Engineer: The target is a bacterial DUF2147 domain-containing protein.

Target sequence: MRHLSTILTAICLMWATSVATEPALGVWKSEPGETGGYIHVEIMPCENNLCGIIIEVVGNDNRSIIGRNIINGMKIKGNGKYNGGTIWAPDTDKTYRSHMTLDEDVLTVSGCVAIILCRGQKWTRLE

Starting minibinder sequence: NIFADFSGYPPERAKVRRKRRKLYEILVKNGYSDEDIERTIAEGGIEDLDDFAEIKDNPNLSPADLEAKLRRLIEIFAKANPGLKEELEDILNQ

Backbone model:
């Protein structure tokens, strides 16, 4: 009646990390550009933040951007709010300070120039 | 074109956004970089620049809230660059 393996049980419990179940996770369709092209973005955890990867290009031949990180370092603020990240605009190769607001299946993704000029896009959930 | 431009002129709330565009253009014409603008805003007492940034579709921001944010920006830059004060404050009278 010696040798209860309590140590192995404690190690397994330490590996039961809470994966953040965050509503903004999933696949999103971007707001189309002026010529009707758009992208699919997969939003996923990266460290303690959210990142977004381009997984598809629609209505354009520039498929070389698939796999690129378009959303970076987006912090979770609670209540469907996200800020402190960046977004890369593929057509202009510009990076903006970014925030997002989630309302059900619509994610408003915003980019700001010098804090002063902000504009939102409405992305719709695909997955 | 596969991506909507973030720097474009938005149609909704056009009056507030035209005023913000005019503020930005005045600052750039007077030698401000984007980094200079962000630094000046932070030094003007805005502790969380990301939280201060507004979006068009934030349901918690009224038109009055958007006007108040614009007024605060203009006050910051008028203090930081007194030579521009009258031009900057004239934006509020549009």
């Amino acid at each position: 009646m010696r040798h209860l393996s309590t140590i192995l049980t404690a190690i397994c419990l330490m590996w039961a990390t809470s994966v953040a179940t965050e509503p903004a996770l999933g696949v999103w369709k971007s707001e189309p550009g002026e010529t009707g092209g758009y992208i699919h973005v997969e939003i996923m955890p990266c460290e303690n933040n959210l990142c977004g990867i381009i997984i598809e290009v629609v209505g354009n031949d520039n498929r070389s951007i698939i796999g690129r990180n378009i959303i970076n370092g987006m912090k979770i603020k609670g209540n469907g709010k996200y800020n402190g990240g960046t977004i890369w605009a593929p057509d202009t190769d510009k990076t903006y300070r970014s925030h997002m607001t989630l309302d059900e299946d619509v994610l408003t993704v915003s980019g700001c120039v010098a804090i002063i000029l902000c504009r939102g896009q409405k992305w719709t959930r695909l997955e | 074109n596969i991506f909507a431009d973030f720097s474009g002129y938005p149609p909704e709330r056009a009056k507030v956004r035209r005023k913000r565009r005019k503020l930005y253009e005045i600052l750039v014409k007077n030698g401000y970089s984007d980094e200079d603008i962000e630094r000046t805003i932070a030094e003007g007492g805005i502790e969380d620049l990301d939280d201060f940034a507004e979006i068009k579709d934030n349901p918690n921001l009224s038109p009055a809230d958007l006007e108040a944010k614009l007024r605060r920006l203009i006050e910051i830059f008028a203090k930081a660059n007194p030579g521009l004060k009258e031009e900057l404050e004239d934006i509020l009278n549009q």

Analyst: All structures and binding changes here are computed predictions, and none has been confirmed by measurement.

Engineer: The first design has L27R, in helix 1 of the binder, where the leucine just grazes the target's I116. Briefly, what does that do to binding?

Analyst: It is predicted to impair it severely, so the starting design remains the parent. The variant has no reliable bound pose from which to read contacts. A long, charged arginine may disturb the binder's own packing or the nonpolar surroundings of I116.

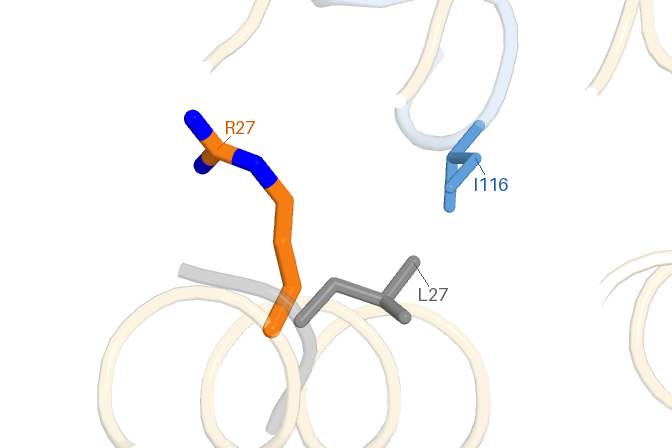
L27R laid onto the parent's pose near target I116, with the old side chain gray, the new one orange and the target's residues blue. Dashes in these pictures mark polar contacts in a single prediction; the text goes by what most predictions agree on, which may be fewer bonds.

Engineer: Binder R20, also in helix 1, hydrogen-bonds to the backbone of target I116. True or false: with R20K, the design binds less well than the parent.

Analyst: False; it is expected to bind about as well, and the parent stays. The lysine rests against I116 without that hydrogen bond, and binder F52 loses contact with target I115. The bond appears dispensable, at least when another long, positive side chain takes over.

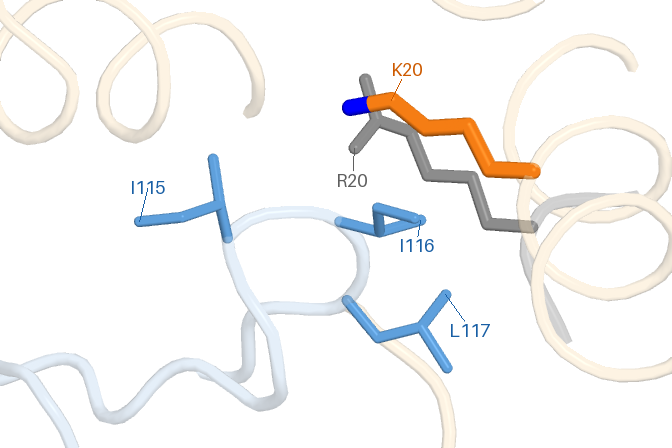
R20K beside target I115, I116 and L117.

Engineer: In helix 4, binder F77 makes only glancing contact with target I116. If the parent acquires F77D, which way does binding move?

Analyst: Sharply downward, most likely, so the edit is dropped. No dependable complex emerges. Since the ring contributes so little direct contact, I infer that it supports the binder's hydrophobic core, where a short, charged aspartate would be costly to bury.

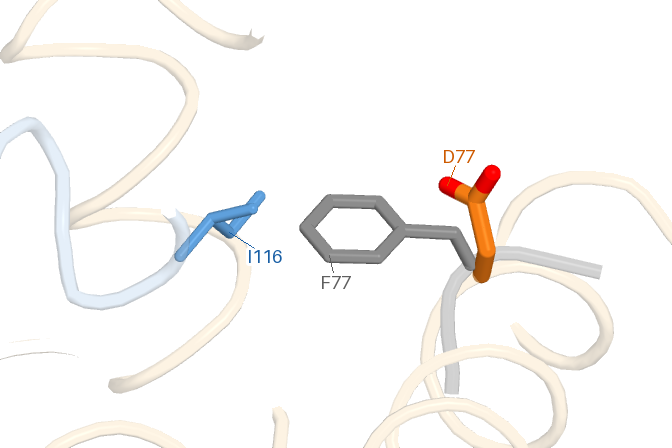
F77D overlaid on the parent's pose, with target I116.

Engineer: Binder F3, in the N-terminal loop, lies against target I39, I70, I87, A89, P90, Q121 and W123, and its backbone hydrogen-bonds to D91. What's the likely effect of F3V?

Analyst: Likely no real change in binding, so F3 stays. Valine keeps only I39, P90 and the D91 bond. Binder I2 picks up target N62 and I65, and binder F6 reaches target V109, while binder F52 leaves target I115. The loop may compensate for the missing ring by redistributing its contacts.

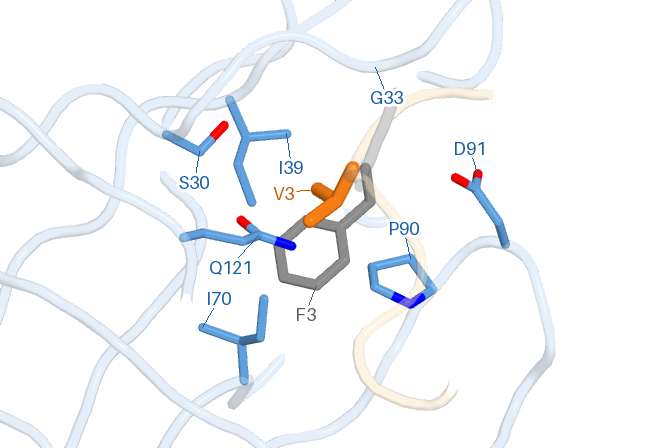
F3V among target residues including I39, I70, P90, D91 and Q121.

Engineer: Binder L73, in helix 4, brushes target I116. Would L73K hurt how the binder sticks?

Analyst: Yes, it's predicted to hurt badly, and the parent keeps leucine. The variant cannot be placed on the target with confidence. As with binder L27 and F77, a charge replaces a hydrophobic side chain that probably helps hold the helices together around target I116.

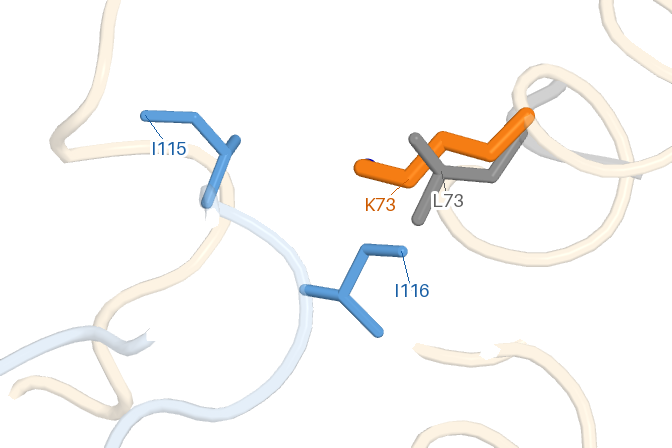
L73K superimposed on the parent's pose, near target I115 and I116.

Engineer: In helix 3, binder D50 forms a salt bridge with target R97 and sits against N83 and G84. Give a verdict on D50L: tighter, looser or the same?

Analyst: Looser, by prediction, so D50 stays. Leucine retains only the N83 contact, and binder F52 comes away from target I115. This polar patch probably suits a carboxylate that can pair with arginine better than it suits a hydrocarbon.

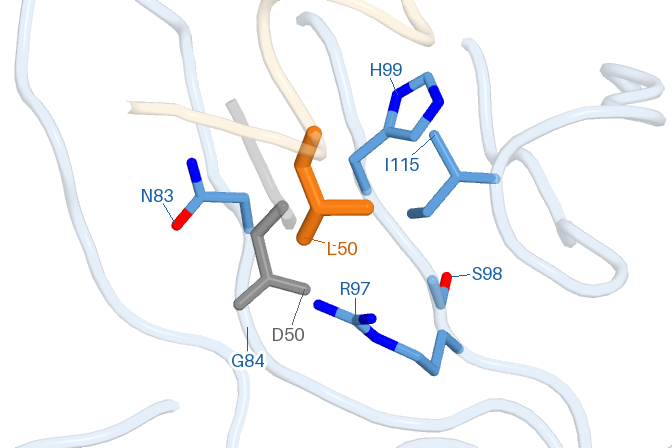
D50L with target N83, G84, R97, S98, H99 and I115.

Engineer: Binder E38, in helix 2, also forms a salt bridge with target R97, and it touches A114 and I115. Briefly, E38A and binding?

Analyst: No appreciable effect is predicted, and the parent is unchanged. Alanine only skims I115. Binder Y24 and L73 gain contact with target I116, while binder R20 loses its hydrogen bond and F52 its packing. The new contacts may offset the losses, or binder D50 may be partner enough for target R97.

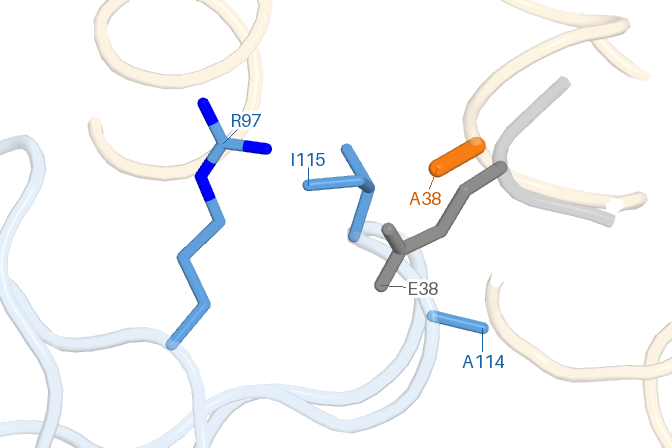
E38A next to target R97, A114 and I115.

Engineer: Binder D34, in the same helix, rests on target A114. True or false: D34F leaves the design binding less well than the parent.

Analyst: False; modelled binding is about level, and the edit is not carried forward. The ring touches both V113 and A114 of the target, but binder Y24 loses A114. That looks like one nonpolar contact traded for another.

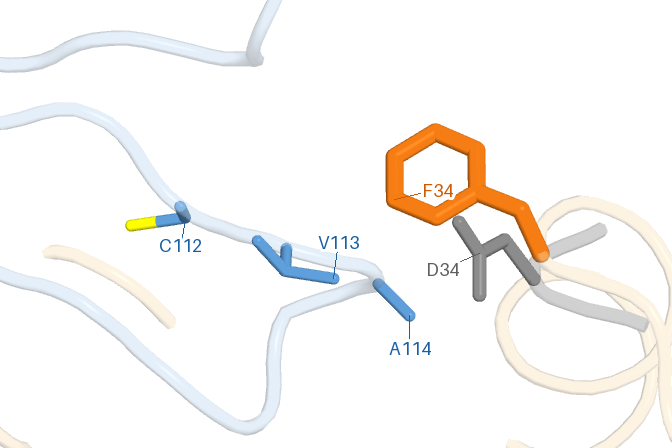
D34F alongside target C112, V113 and A114.

Engineer: Back in the N-terminal loop, binder F6 contacts target I87, Y96, S110, G111 and Q121. Suppose the parent takes on F6V. Where does binding go?

Analyst: Upward, most likely, and this design becomes the parent. Valine itself hardly reaches target G120. However, binder F3 gains target S110, G111 and R119, while binder I2 loses its backbone hydrogen bond to target D91. Valine's own contacts don't explain the gain; removing the ring may let the loop settle more favorably.

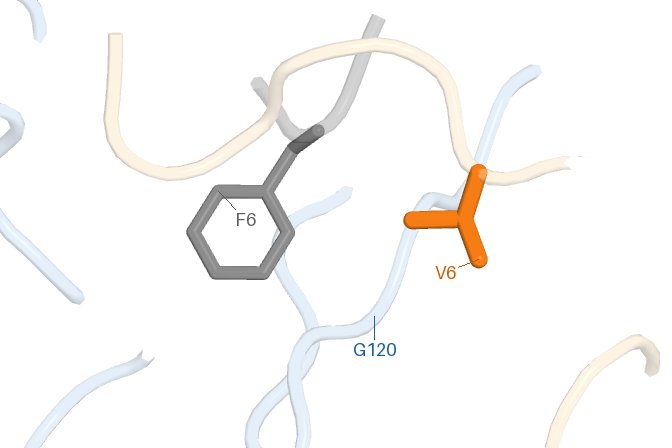
F6V near target G120, with the old binder laid onto the new pose.

Engineer: In this parent, binder E54 of helix 3 makes a salt bridge with target K81 and touches H99. What effect should we expect from E54Q?

Analyst: Likely a large gain in binding, and the parent now carries F6V and E54Q. Glutamine lies against target K81 and H99, hydrogen-bonding to N83, T101 and the backbones of Y82 and M100. Binder D51 swaps a hydrogen bond to N83 for a salt bridge with K81. An amide can both donate and accept hydrogen bonds, whereas a carboxylate only accepts, which probably makes glutamine the better match for these strands.

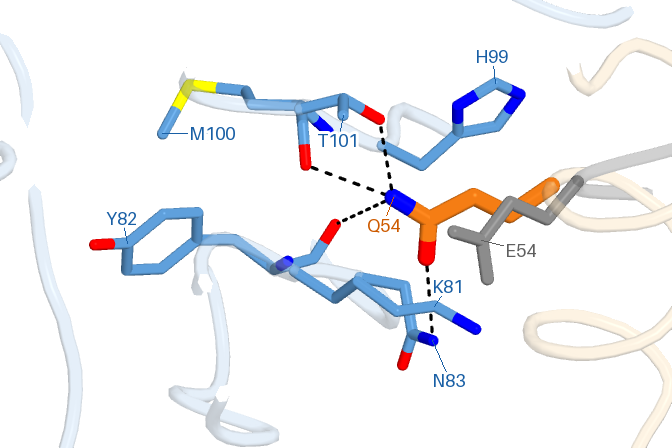
E54Q amid target K81, Y82, N83, H99, M100 and T101.

Engineer: The binder's loop residue F3 now sits against target Y96 and R119. Would F3Q hurt binding?

Analyst: No, likely no real effect, so the parent stands. Glutamine finds no lasting contact, and the pose shifts. Binder N1 loses a backbone hydrogen bond to target D91, while binder R17 and R21 are no longer close to the like-charged target R119. Reduced repulsion may balance the losses, or position 3 may simply contribute little.

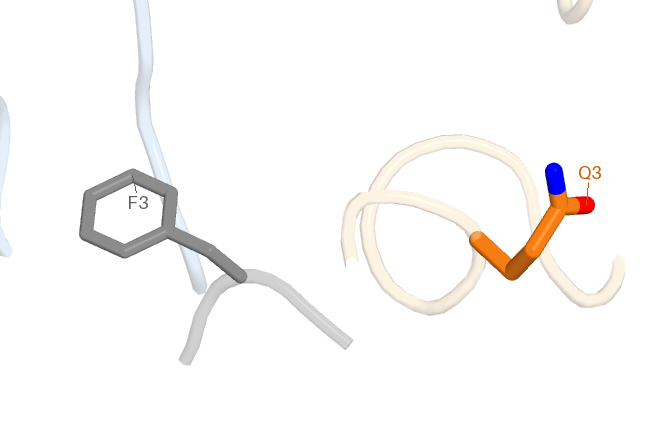
F3Q with the old binder laid onto the new pose and no target residue close enough to draw.

Engineer: Binder Q54, in helix 3, has those hydrogen bonds to target Y82, N83, M100 and T101. Your verdict on Q54R: tighter, looser or the same?

Analyst: Much looser in the prediction, so glutamine stays. Arginine keeps the bonds to Y82, M100 and T101, but loses N83 and brings a positive charge close to target K81. Repulsion and extra length probably outweigh what survives. The neutral amide fares better here than either charged residue.

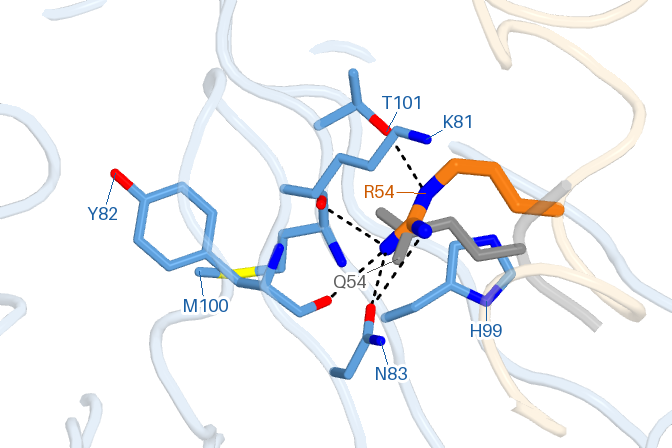
Q54R with target K81, Y82, N83, H99, M100 and T101.

Engineer: In helix 1, binder R21 lies near another positive residue, target R119. Briefly, what does R21Y do to binding?

Analyst: It is predicted to improve it, and R21Y joins F6V and E54Q in the parent. Tyrosine leans on target L117. Binder F3 gains target C118, and the backbone of binder D5 hydrogen-bonds to target R119, although binder N1 loses its bond to target D91. The edit plausibly helps both by removing a repulsion and by covering a hydrophobic side chain.

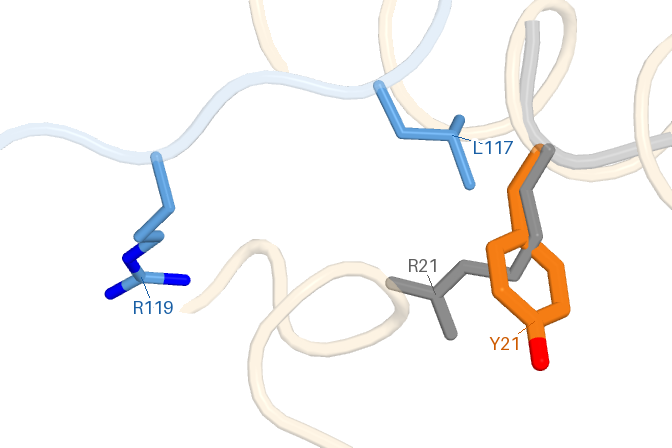
R21Y beside target L117 and R119.

Engineer: Binder D34, in helix 2, still touches target A114. True or false: with D34Y, the design no longer binds as well as the parent.

Analyst: True, it is computed to bind far less well, and D34 stays. Tyrosine contacts target V113 instead of A114. Binder Y24 also loses A114, and binder I2 loses a backbone hydrogen bond to target R119. Bulk alone is a poor explanation, because phenylalanine is tolerated in the starting design. The added hydroxyl or the changed parent could matter; the contacts don't settle it.

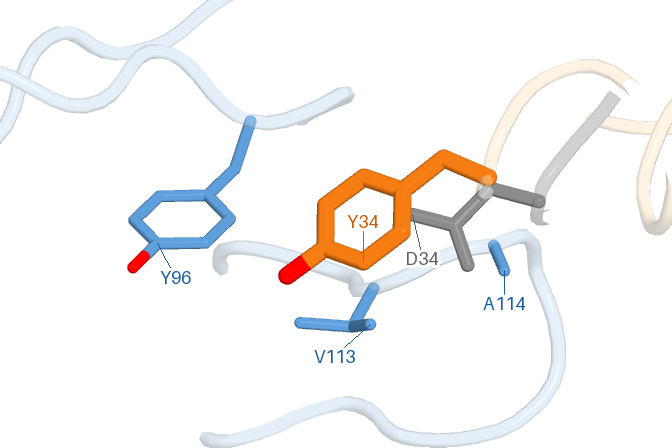
D34Y near target Y96, V113 and A114.

Engineer: Binder R20, in helix 1, now only grazes target I116 and L117. If the parent acquires R20L, which direction does binding take?

Analyst: Steeply downward, most likely, so arginine is retained. Leucine fits against both residues, and binder D5 and L73 gain contacts, but binder L23 loses target I116 and binder I41 loses target I115. Closer packing at one spot may unsettle the grip nearby. Given that lysine is tolerated in the starting design, the position may prefer a long, flexible, positive side chain.

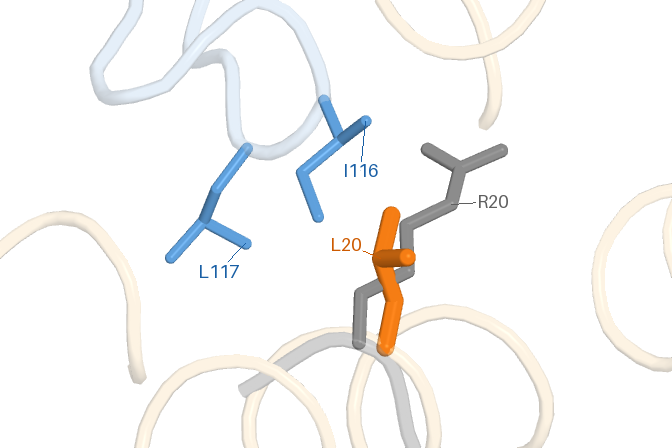
R20L next to target I116 and L117.

Engineer: In the binder's loop, F3 currently touches target Y96, V113, L117, C118 and R119. What's the likely effect of F3W?

Analyst: Likely no real change in binding, and the parent keeps F3. Tryptophan holds those contacts and adds target G111 and C112. Binder D5 gains a salt bridge with target R119, while binder I41 loses target I116. Valine, glutamine and tryptophan each roughly match their own parent, which suggests that this side chain decides little, however much it touches.

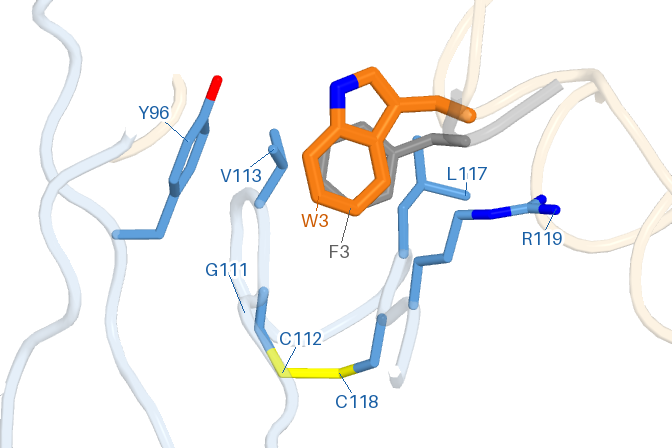
F3W among target Y96, G111, C112, V113, L117, C118 and R119.

Engineer: Binder Y24, in helix 1, lies across target V113, A114 and L117. Would Y24H hurt the binder's hold?

Analyst: Yes, it's predicted to hurt a great deal, so tyrosine stays. Histidine touches target I116 and L117 but gives up V113 and A114. Binder F3 also loses target C118 and R119, and binder D5 loses its backbone bond to R119. The smaller, more polar ring probably covers this hydrophobic stretch poorly.

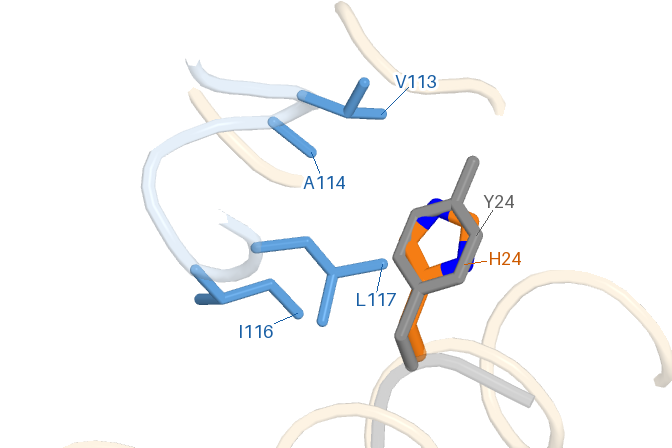
Y24H with target V113, A114, I116 and L117.

Engineer: In helix 2, binder I37 nestles against target A114 and I116. Give a verdict on I37E: tighter, looser or the same?

Analyst: Far looser, as modelled, and the edit is dropped. There is no trustworthy bound arrangement to inspect. Glutamate would put a charge against nonpolar target side chains, which probably offer nothing to replace the water it must shed.

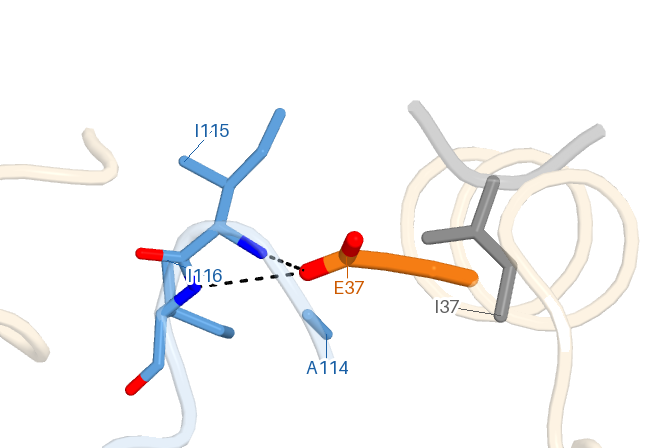
I37E laid onto the parent's pose, beside target A114, I115 and I116.

Engineer: One turn along, binder I41 contacts target I115 and I116. Briefly, I41L and binding?

Analyst: Essentially no predicted effect, so the parent stays. Leucine keeps I115 and lets go of I116. A hydrophobic side chain of the same size seems to serve, even with different branching.

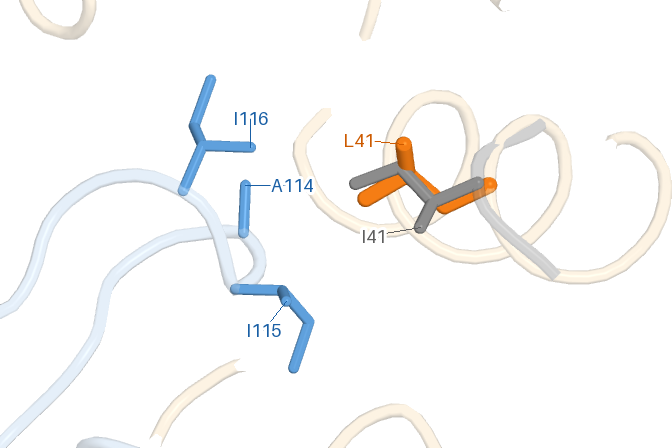
I41L near target A114, I115 and I116.

Engineer: Which design comes out best overall?

Analyst: The one carrying F6V, R21Y and E54Q. It is predicted to bind far better than the starting design, and its interface is modelled with confidence.

Its sequence: NIFADVSGYPPERAKVRRKRYKLYEILVKNGYSDEDIERTIAEGGIEDLDDFAQIKDNPNLSPADLEAKLRRLIEIFAKANPGLKEELEDILNQ

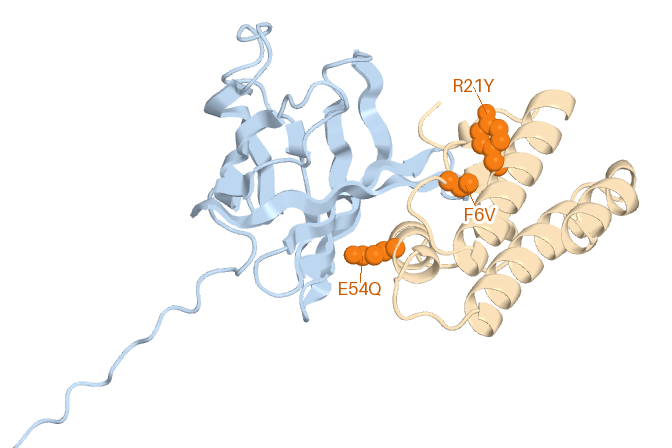
The whole final complex, with the target pale blue, the binder pale orange and the side chains that differ from the start as orange spheres.

Engineer: What does this target want from a binder?

Analyst: The predictions favor a hydrophobic cradle around the target's V113 to L117. That means tyrosines at binder positions 21 and 24, a nonpolar residue such as isoleucine at 37, and isoleucine or leucine at 41. They also favor keeping binder L27, L73 and F77 hydrophobic, probably to support that cradle.

On the target's polar strands, they favor glutamine at binder position 54, hydrogen-bonding to backbone and side chains alike, and aspartate at 50, paired with target R97. The salt bridge from binder E38 appears optional. In the binder's N-terminal loop, valine is preferred to phenylalanine at 6, while position 3 accepts very different side chains.

In the binder, the predictions argue against charges in or behind the cradle, histidine at 24, leucine at 50 and tyrosine at 34. Position 20 is best left as arginine or lysine, whereas arginine is disfavored at 21 and 54, where it faces the target's positive R119 and K81, respectively.